Substitutions in a nanobody against a glutaredoxin-like protein

The target, a glutaredoxin-like protein from Actinomycetota: MAANEIEFYWRPGCPFCAMLRDDVERSGLPFTDVNIWEEPEAAARVRSVADGNETVPTVFVGEHALVNPSIGELTALVRAEAPELLPGN

The starting nanobody: QVQLVEYGGGSVQAGGYLRLSCVASGSTSLILATGWYRQAPGKERELVASIFSTGRIIYADSVKGRFTISRDNAKNTVYLQMNSLKPEDTAVYYCAAWDASNISFAYWGQGTQVTVSS

Predicted starting complex, target first:
């Protein structure tokens, strides 16, 4: 099994990406950026979970995918599947 | 279906101001976000500012403190107040909108030219 991590798939000029990135940054969740316009394999990965579309933002938590989630939806998935990534309490 | 028309472009001297308007018509009640973009010759189109149906606002770093996006829902109009204009703000400015049915697809206006002379 791959280690759990949060991967934020985005593209330049996407307003929903800008909004969610701001929320993720303020939440303290760790994440890695993946620009789908610079990495063709990344665009393909998004298409595999977004009905063939390159819909962004798309967030992966390990093998789980969320297409255009709220920060609340993302946090709930992290709590359920990768709680070790939650900021310390 | 949403149609967008930009108004307010023109030529000004550096340090001047302009106010752009983006008037939406059609099925406007489903719009989740409206944004202003700009494209200078030889450059890619870039996001300048967005306002979301929730009232959330995002600005590009290059315009923070100089540009203000706002909305008048009664007029289906989104504004971009551009102050302290610089020659590097010269571009065609486009309005874009996203509706709830498909956030991968934006409706675009035809653009309005902004030219800032030194």
């Amino acid at each position: 099994m791959a280690a759990n991590e949060i991967e934020f798939y985005w593209r330049p000029g996407c307003p929903f990406c800008a909004m969610l990135r701001d929320d993720v940054e303020r939440s303290g969740l760790p994440f890695t950026d993946v620009n789908i316009w610079e990495e063709p394999e990344a665009a393909a990965r998004v298409r595999s979970v977004a009905d063939g579309n390159e819909t962004v933002p798309t967030v992966f938590v390990g093998e789980h995918a969320l297409v255009n989630p709220s920060i609340g939806e993302l946090t709930a998935l992290v709590r359920a599947e990768a709680p070790e990534l939650l900021p310390g309490n | 279906q949403v149609q967008l028309v930009e108004y307010g472009g023109g030529s000004v001297q550096a340090g001047g101001y302009l106010r752009l308007s983006c008037v939406a018509s059609g099925s406007t009640s489903l719009i989740l976000a409206t944004g202003w973009y700009r494209q200078a010759p030889g450059k890619e189109r870039e996001l300048v500012a967005s306002i979301f149906s929730t009232g959330r606002i995002i600005y590009a770093d290059s315009v923070k403190g100089r540009f203000t996006i706002s909305r008048d829902n009664a007029k289906n109009t989104v504004y971009l107040q551009m102050n302290s204009l610089k020659p590097e703000d010269t571009a065609v400015y486009y309005c874009a909108a996203w509706d709830a049915s498909n956030i991968s697809f934006a409706y675009w206006g035809q653009g309005t030219q902004v030219t800032v002379s030194s």

The site centred on the target's P15 and F16, at the start of a helix that continued through A18, M19, D22, D23 and R26. Beside them lay the loop residues G13, T55 and N68. The nanobody met this surface with all three of its binding loops (CDR1, CDR2 and CDR3) and with framework residue Y37, which hydrogen-bonded to the backbone of the target's G13. Numbering runs sequentially along each chain and follows no antibody scheme.

All structures and outcomes here were computed predictions, and none was measured. Each trial made its substitutions in the nanobody and was compared with the running best, which at first was the starting design.

Trial 1. A106P placed a proline in CDR3, where the alanine had no steady contact with the target. The modelled interaction was essentially unchanged, and the starting design remained the running best. The proline made no steady contact either, and any backbone restriction it brought was apparently tolerated.

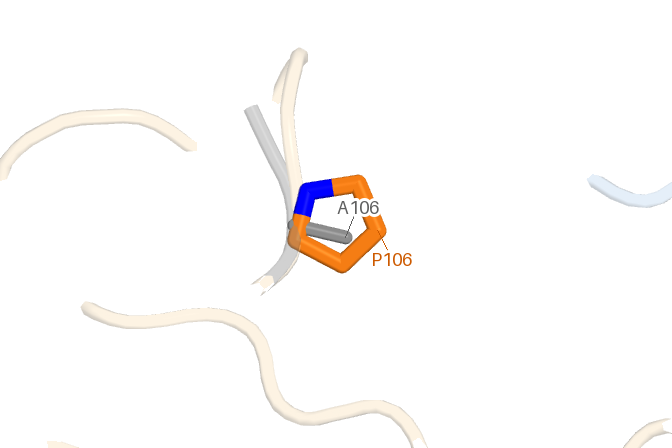
A106P in close-up, with the old side chain gray and the new one orange; target residues, blue in these views, are too distant to be drawn here. Each close-up shows one of several predicted models, with close polar atoms joined by dashes; the text counts only contacts that most of the models share.

Trial 2. F52L replaced a CDR2 phenylalanine that lay against the target's P15, F16 and M19. The modelled interaction got weaker, so the substitution was dropped. Leucine reached only M19, although the nanobody's I58 picked up a contact with P15. A broad, flat ring probably spanned the three residues in a way that a smaller, branched side chain could not.

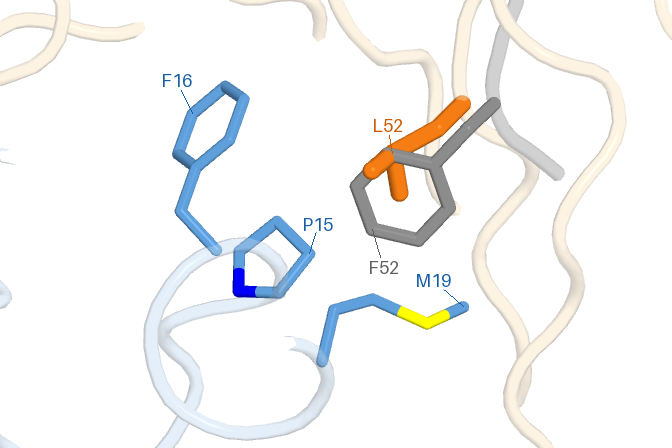
F52L with the target's P15, F16 and M19.

Trial 3. R56H+I103Y altered two loops. In CDR2, R56 had rested on the target's M19 and formed salt bridges with D22 and D23, close to the like-charged R26. In CDR3, I103 had touched the target's F16, T55 and N68. The modelled interaction became far weaker, and the pair was discarded. No reliable binding arrangement emerged. Histidine, shorter and mostly neutral, may have given up the salt bridges, or tyrosine may have been too bulky; the trial could not separate the two.

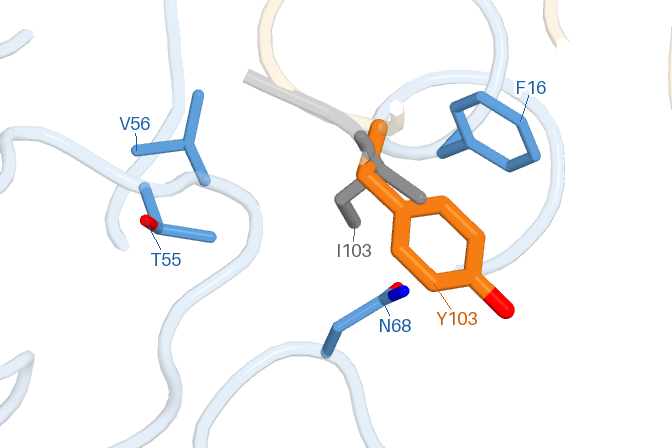
I103Y with the target's F16, T55, V56 and N68.

Trial 4. A33R+S104A exchanged a CDR1 alanine that contacted the target's F16 and a CDR3 serine that only grazed its T55. The result was a much weaker modelled interaction, and neither substitution was kept. The model could not place the nanobody with confidence. A long, charged arginine would plausibly fit badly against a nonpolar ring, but the loss of the serine hydroxyl may also have contributed.

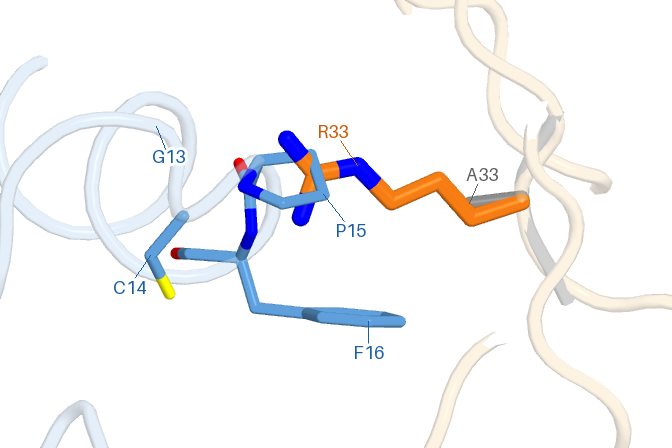
A33R, laid onto the earlier design's pose, with the target's G13, C14, P15 and F16.

Trial 5. F52I put isoleucine in place of the CDR2 ring that covered the target's P15, F16 and M19. The modelled interaction weakened sharply, leaving the starting design as the running best. The predicted complex was too uncertain for contacts to be read. Isoleucine is as hydrophobic a residue as phenylalanine, which suggested that size and shape mattered here.

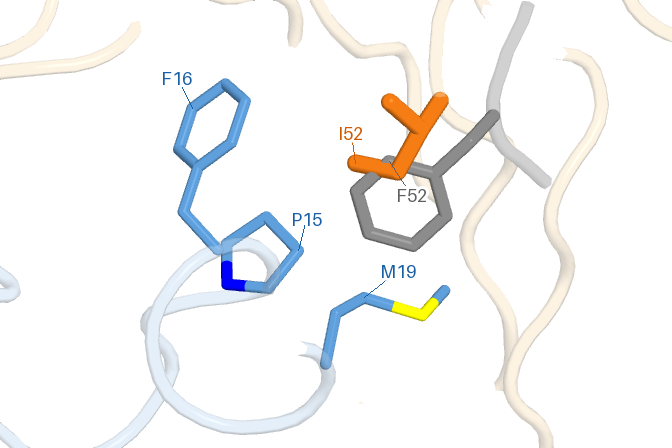
F52I with the target's P15, F16 and M19.

Trial 6. S53N+S104D replaced two serines, one in CDR2 with no steady target contact and one in CDR3 that brushed the target's T55. The modelled interaction got stronger, and this variant became the running best. D104 both hydrogen-bonded to T55 and packed against it, while the nanobody's N53 stayed clear of the target. A carboxylate is a good partner for a threonine, making this a plausible source of the gain, though neither substitution was tested alone.

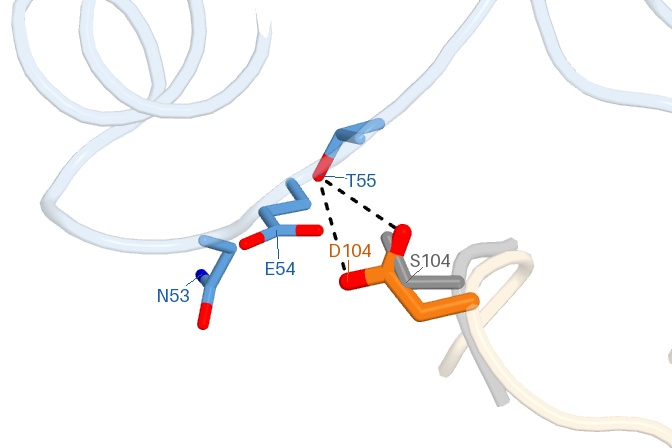
S104D with the target's N53, E54 and T55.

Trial 7. F52V+R56K changed both the CDR2 ring over the target's P15, F16 and M19 and the arginine paired with its D22 and D23. A far weaker modelled interaction followed, and the pair was set aside. There was no dependable structure to inspect. Valine offers much less surface than phenylalanine, while lysine keeps the charge but lacks arginine's forked hydrogen-bonding group. Given the earlier results at position 52, valine alone might have sufficed, so little could be concluded about lysine.

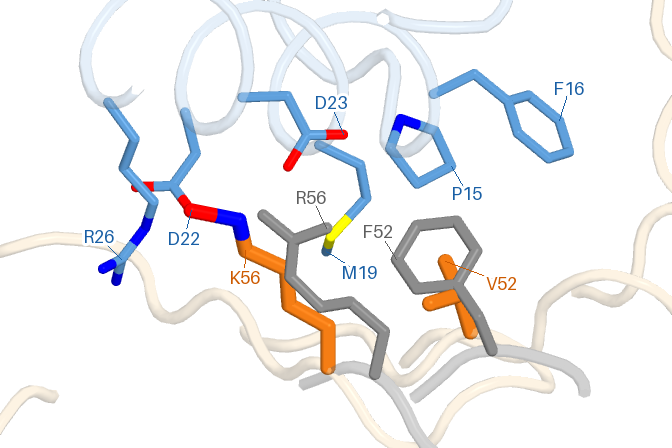
F52V+R56K with the target's P15, F16, M19, D22, D23 and R26.

Trial 8. A33V added two methyl groups to the CDR1 alanine that touched the target's F16. This strengthened the modelled interaction and was carried forward alongside S53N+S104D. Valine contacted P15 as well as F16, and the nanobody's framework residue L47 now met the target's G13 and P15. A modest amount of nonpolar bulk seemed to fill spare room and let the surfaces sit more snugly.

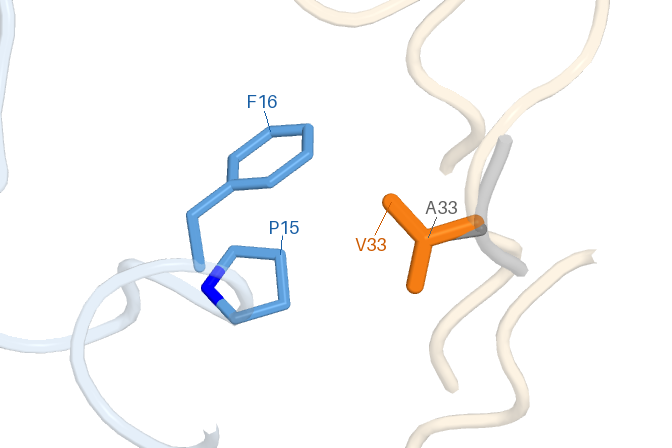
A33V with the target's P15 and F16.

Trial 9. L30S swapped a CDR1 leucine, which had no regular contact with the target, for a small polar residue. The modelled interaction stayed about the same, so the running best kept its leucine. Serine also lay off the interface, a reminder that belonging to a binding loop does not make a residue a contact.

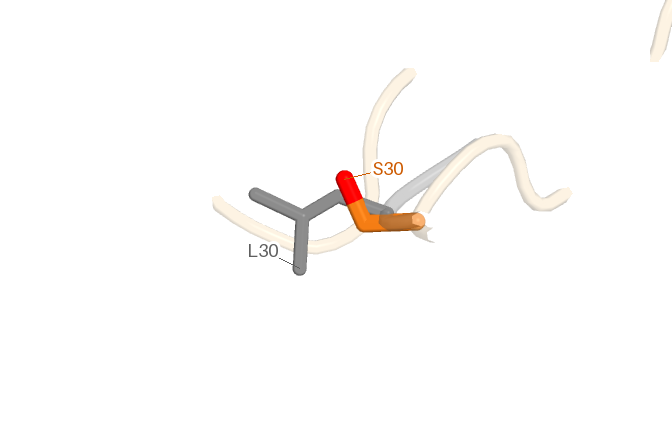
L30S, with no target residue near enough to be drawn.

Trial 10. F52M offered a flexible, unbranched side chain in place of the ring on the target's P15, F16 and M19. The modelled interaction was far weaker, and phenylalanine stayed. Methionine touched only M19, and the nanobody's L47 lost its contacts with G13 and P15. A new hydrogen bond from its R56 to the M19 backbone did not compensate. Flexibility, it appeared, could not stand in for the ring's broad face.

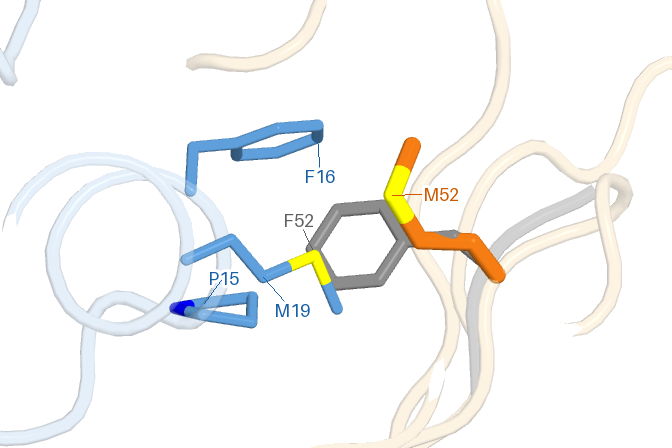
F52M with the target's P15, F16 and M19.

Trial 11. D104T replaced the CDR3 aspartate that hydrogen-bonded to and packed against the target's T55. The modelled interaction weakened, and the aspartate was retained. Threonine kept a hydrogen bond to T55 but not the packing. Elsewhere, the nanobody's L47 lost touch with P15, as did its I58 with D22. A hydrogen bond alone was apparently not all that aspartate supplied.

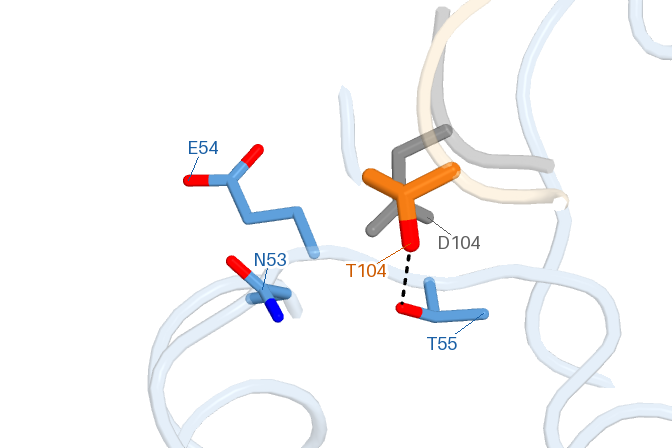
D104T with the target's N53, E54 and T55.

Trial 12. L32G removed a CDR1 side chain that leaned on the target's F16. The variant had a weaker modelled interaction and was not taken further. Glycine made no steady contact, so the likely cost was less nonpolar cover for F16, perhaps together with a looser loop.

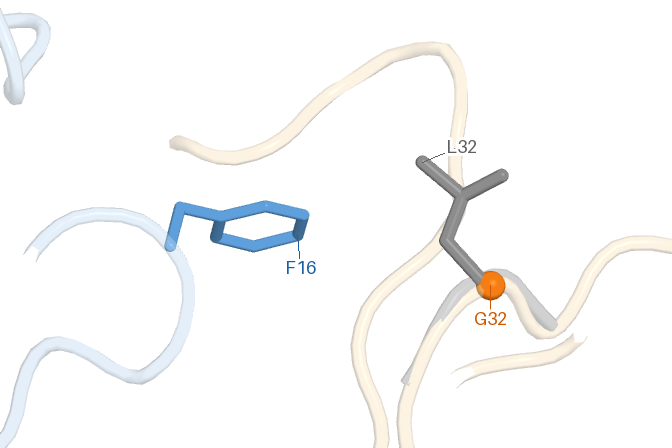
L32G with the target's F16.

Trial 13. I103L+D104N made two conservative changes in CDR3, where I103 had touched the target's F16, T55 and N68, and D104 had engaged T55. Together they made the modelled interaction weaker, and both were dropped. Leucine kept only F16, and asparagine hydrogen-bonded to T55 without packing against it, although the nanobody's I58 gained a contact with A18. The altered branching at 103, the lost charge at 104, or both may have loosened the fit around T55.

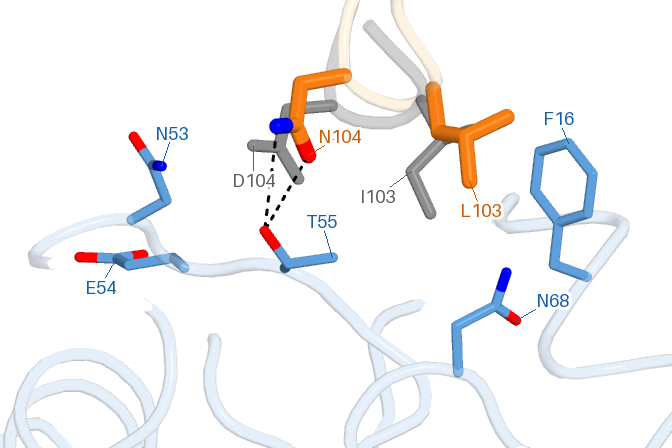
I103L+D104N with the target's F16, N53, E54, T55 and N68.

Trial 14. W98Y exchanged one aromatic residue for another in CDR3, where tryptophan had lain against the target's P15 and F16. The modelled interaction grew stronger, and W98Y joined the running best. Tyrosine kept both contacts and added a hydrogen bond to the target's R11, while the nanobody's I58 gained a contact with A18. The ring probably preserved the nonpolar fit while carrying a hydroxyl within reach of a polar partner.

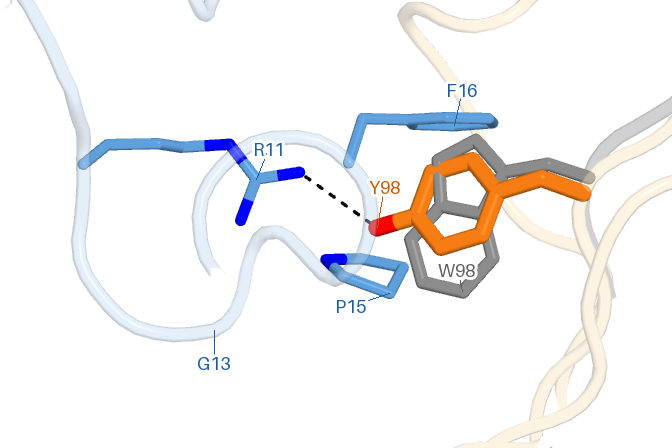
W98Y with the target's R11, G13, P15 and F16.

Trial 15. I103W brought a large ring into the CDR3 position that touched the target's F16, T55 and N68. The modelled interaction got much weaker, so isoleucine remained. Tryptophan still met F16 and N68 but not T55, and the neighbouring D104 lost both its hydrogen bond and its packing there. The bulk may have pushed this part of CDR3 away from T55. Since the variants with leucine and tyrosine had also done worse, isoleucine's particular shape seemed to suit the spot.

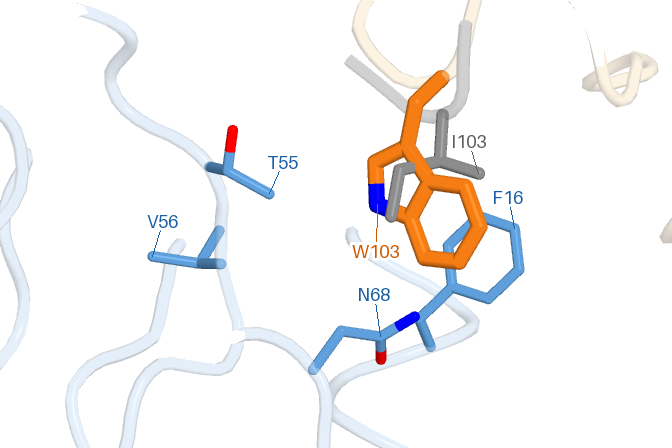
I103W with the target's F16, T55, V56 and N68.

Trial 16. Y98R replaced the CDR3 tyrosine that packed against the target's P15 and F16 and hydrogen-bonded to its R11. The modelled interaction fell away steeply, and the tyrosine was kept. The model found no convincing way to dock this variant. Arginine lacks the ring shared by tryptophan and tyrosine, and it would presumably have brought a positive charge close to that of R11.

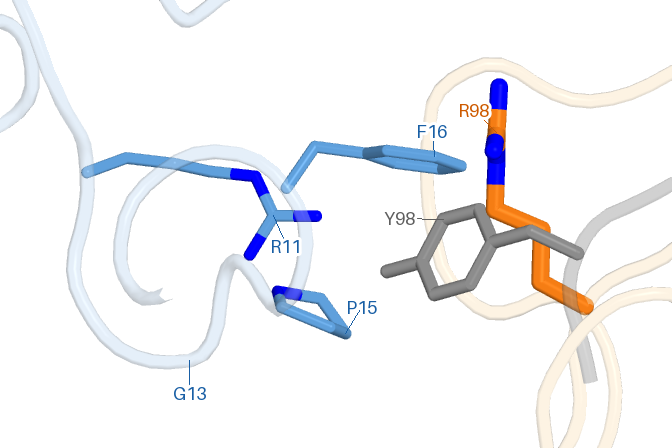
Y98R with the target's R11, G13, P15 and F16.

Trial 17. F52L was tried again, now with four substitutions in place and with the phenylalanine still contacting the target's P15, F16 and M19. This time the modelled interaction was far weaker, and the running best stood. Leucine again reached only M19, and the nanobody's R56 gained a hydrogen bond to the M19 backbone. The gains elsewhere had evidently not made the ring dispensable, though the contacts did not explain why the penalty exceeded that in trial 2.

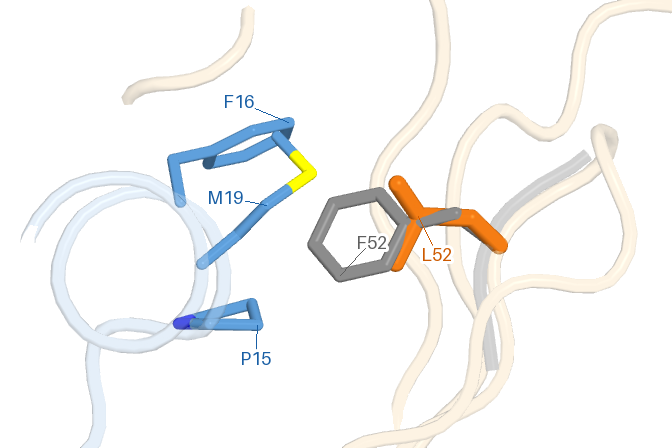
F52L with the target's P15, F16 and M19.

The best design overall came from trial 14 and carried A33V+S53N+W98Y+S104D. Its modelled interaction was far stronger than that of the starting nanobody, and its interface was predicted with confidence.

The final nanobody: QVQLVEYGGGSVQAGGYLRLSCVASGSTSLILVTGWYRQAPGKERELVASIFNTGRIIYADSVKGRFTISRDNAKNTVYLQMNSLKPEDTAVYYCAAYDASNIDFAYWGQGTQVTVSS

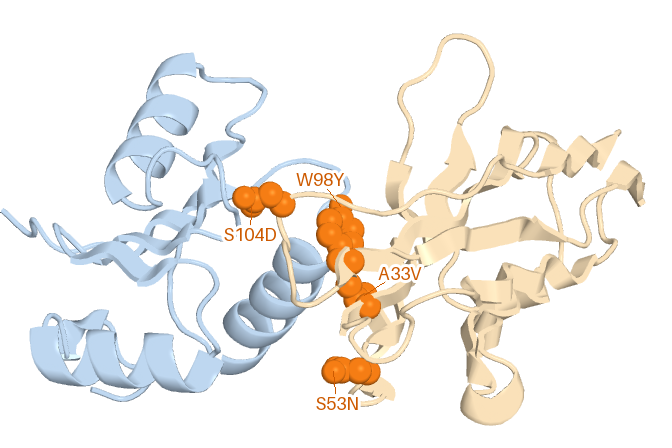
The whole final complex, with the target pale blue, the nanobody pale orange and the side chains that differ from the start as orange spheres.

The predictions favored a close, nonpolar fit around the target's P15, F16 and M19. On the nanobody, that meant phenylalanine at 52, leucine at 32, a small hydrophobic valine at 33 and isoleucine at 103, supported by Y37, L47 and I58. Polar contacts completed the interface: tyrosine at 98 combined ring packing with a hydrogen bond to the target's R11, and aspartate at 104 engaged its T55. R56 paired with the target's D22 and D23, although it was never changed alone.

The predictions argued against non-aromatic replacements at 52, removing the side chain at 32, arginine at 98, a bulky ring at 103 and threonine at 104. Arginine at 33 was also suspect, but was tested only in a pair. The substitutions at 30 and 106, away from the target, made little difference.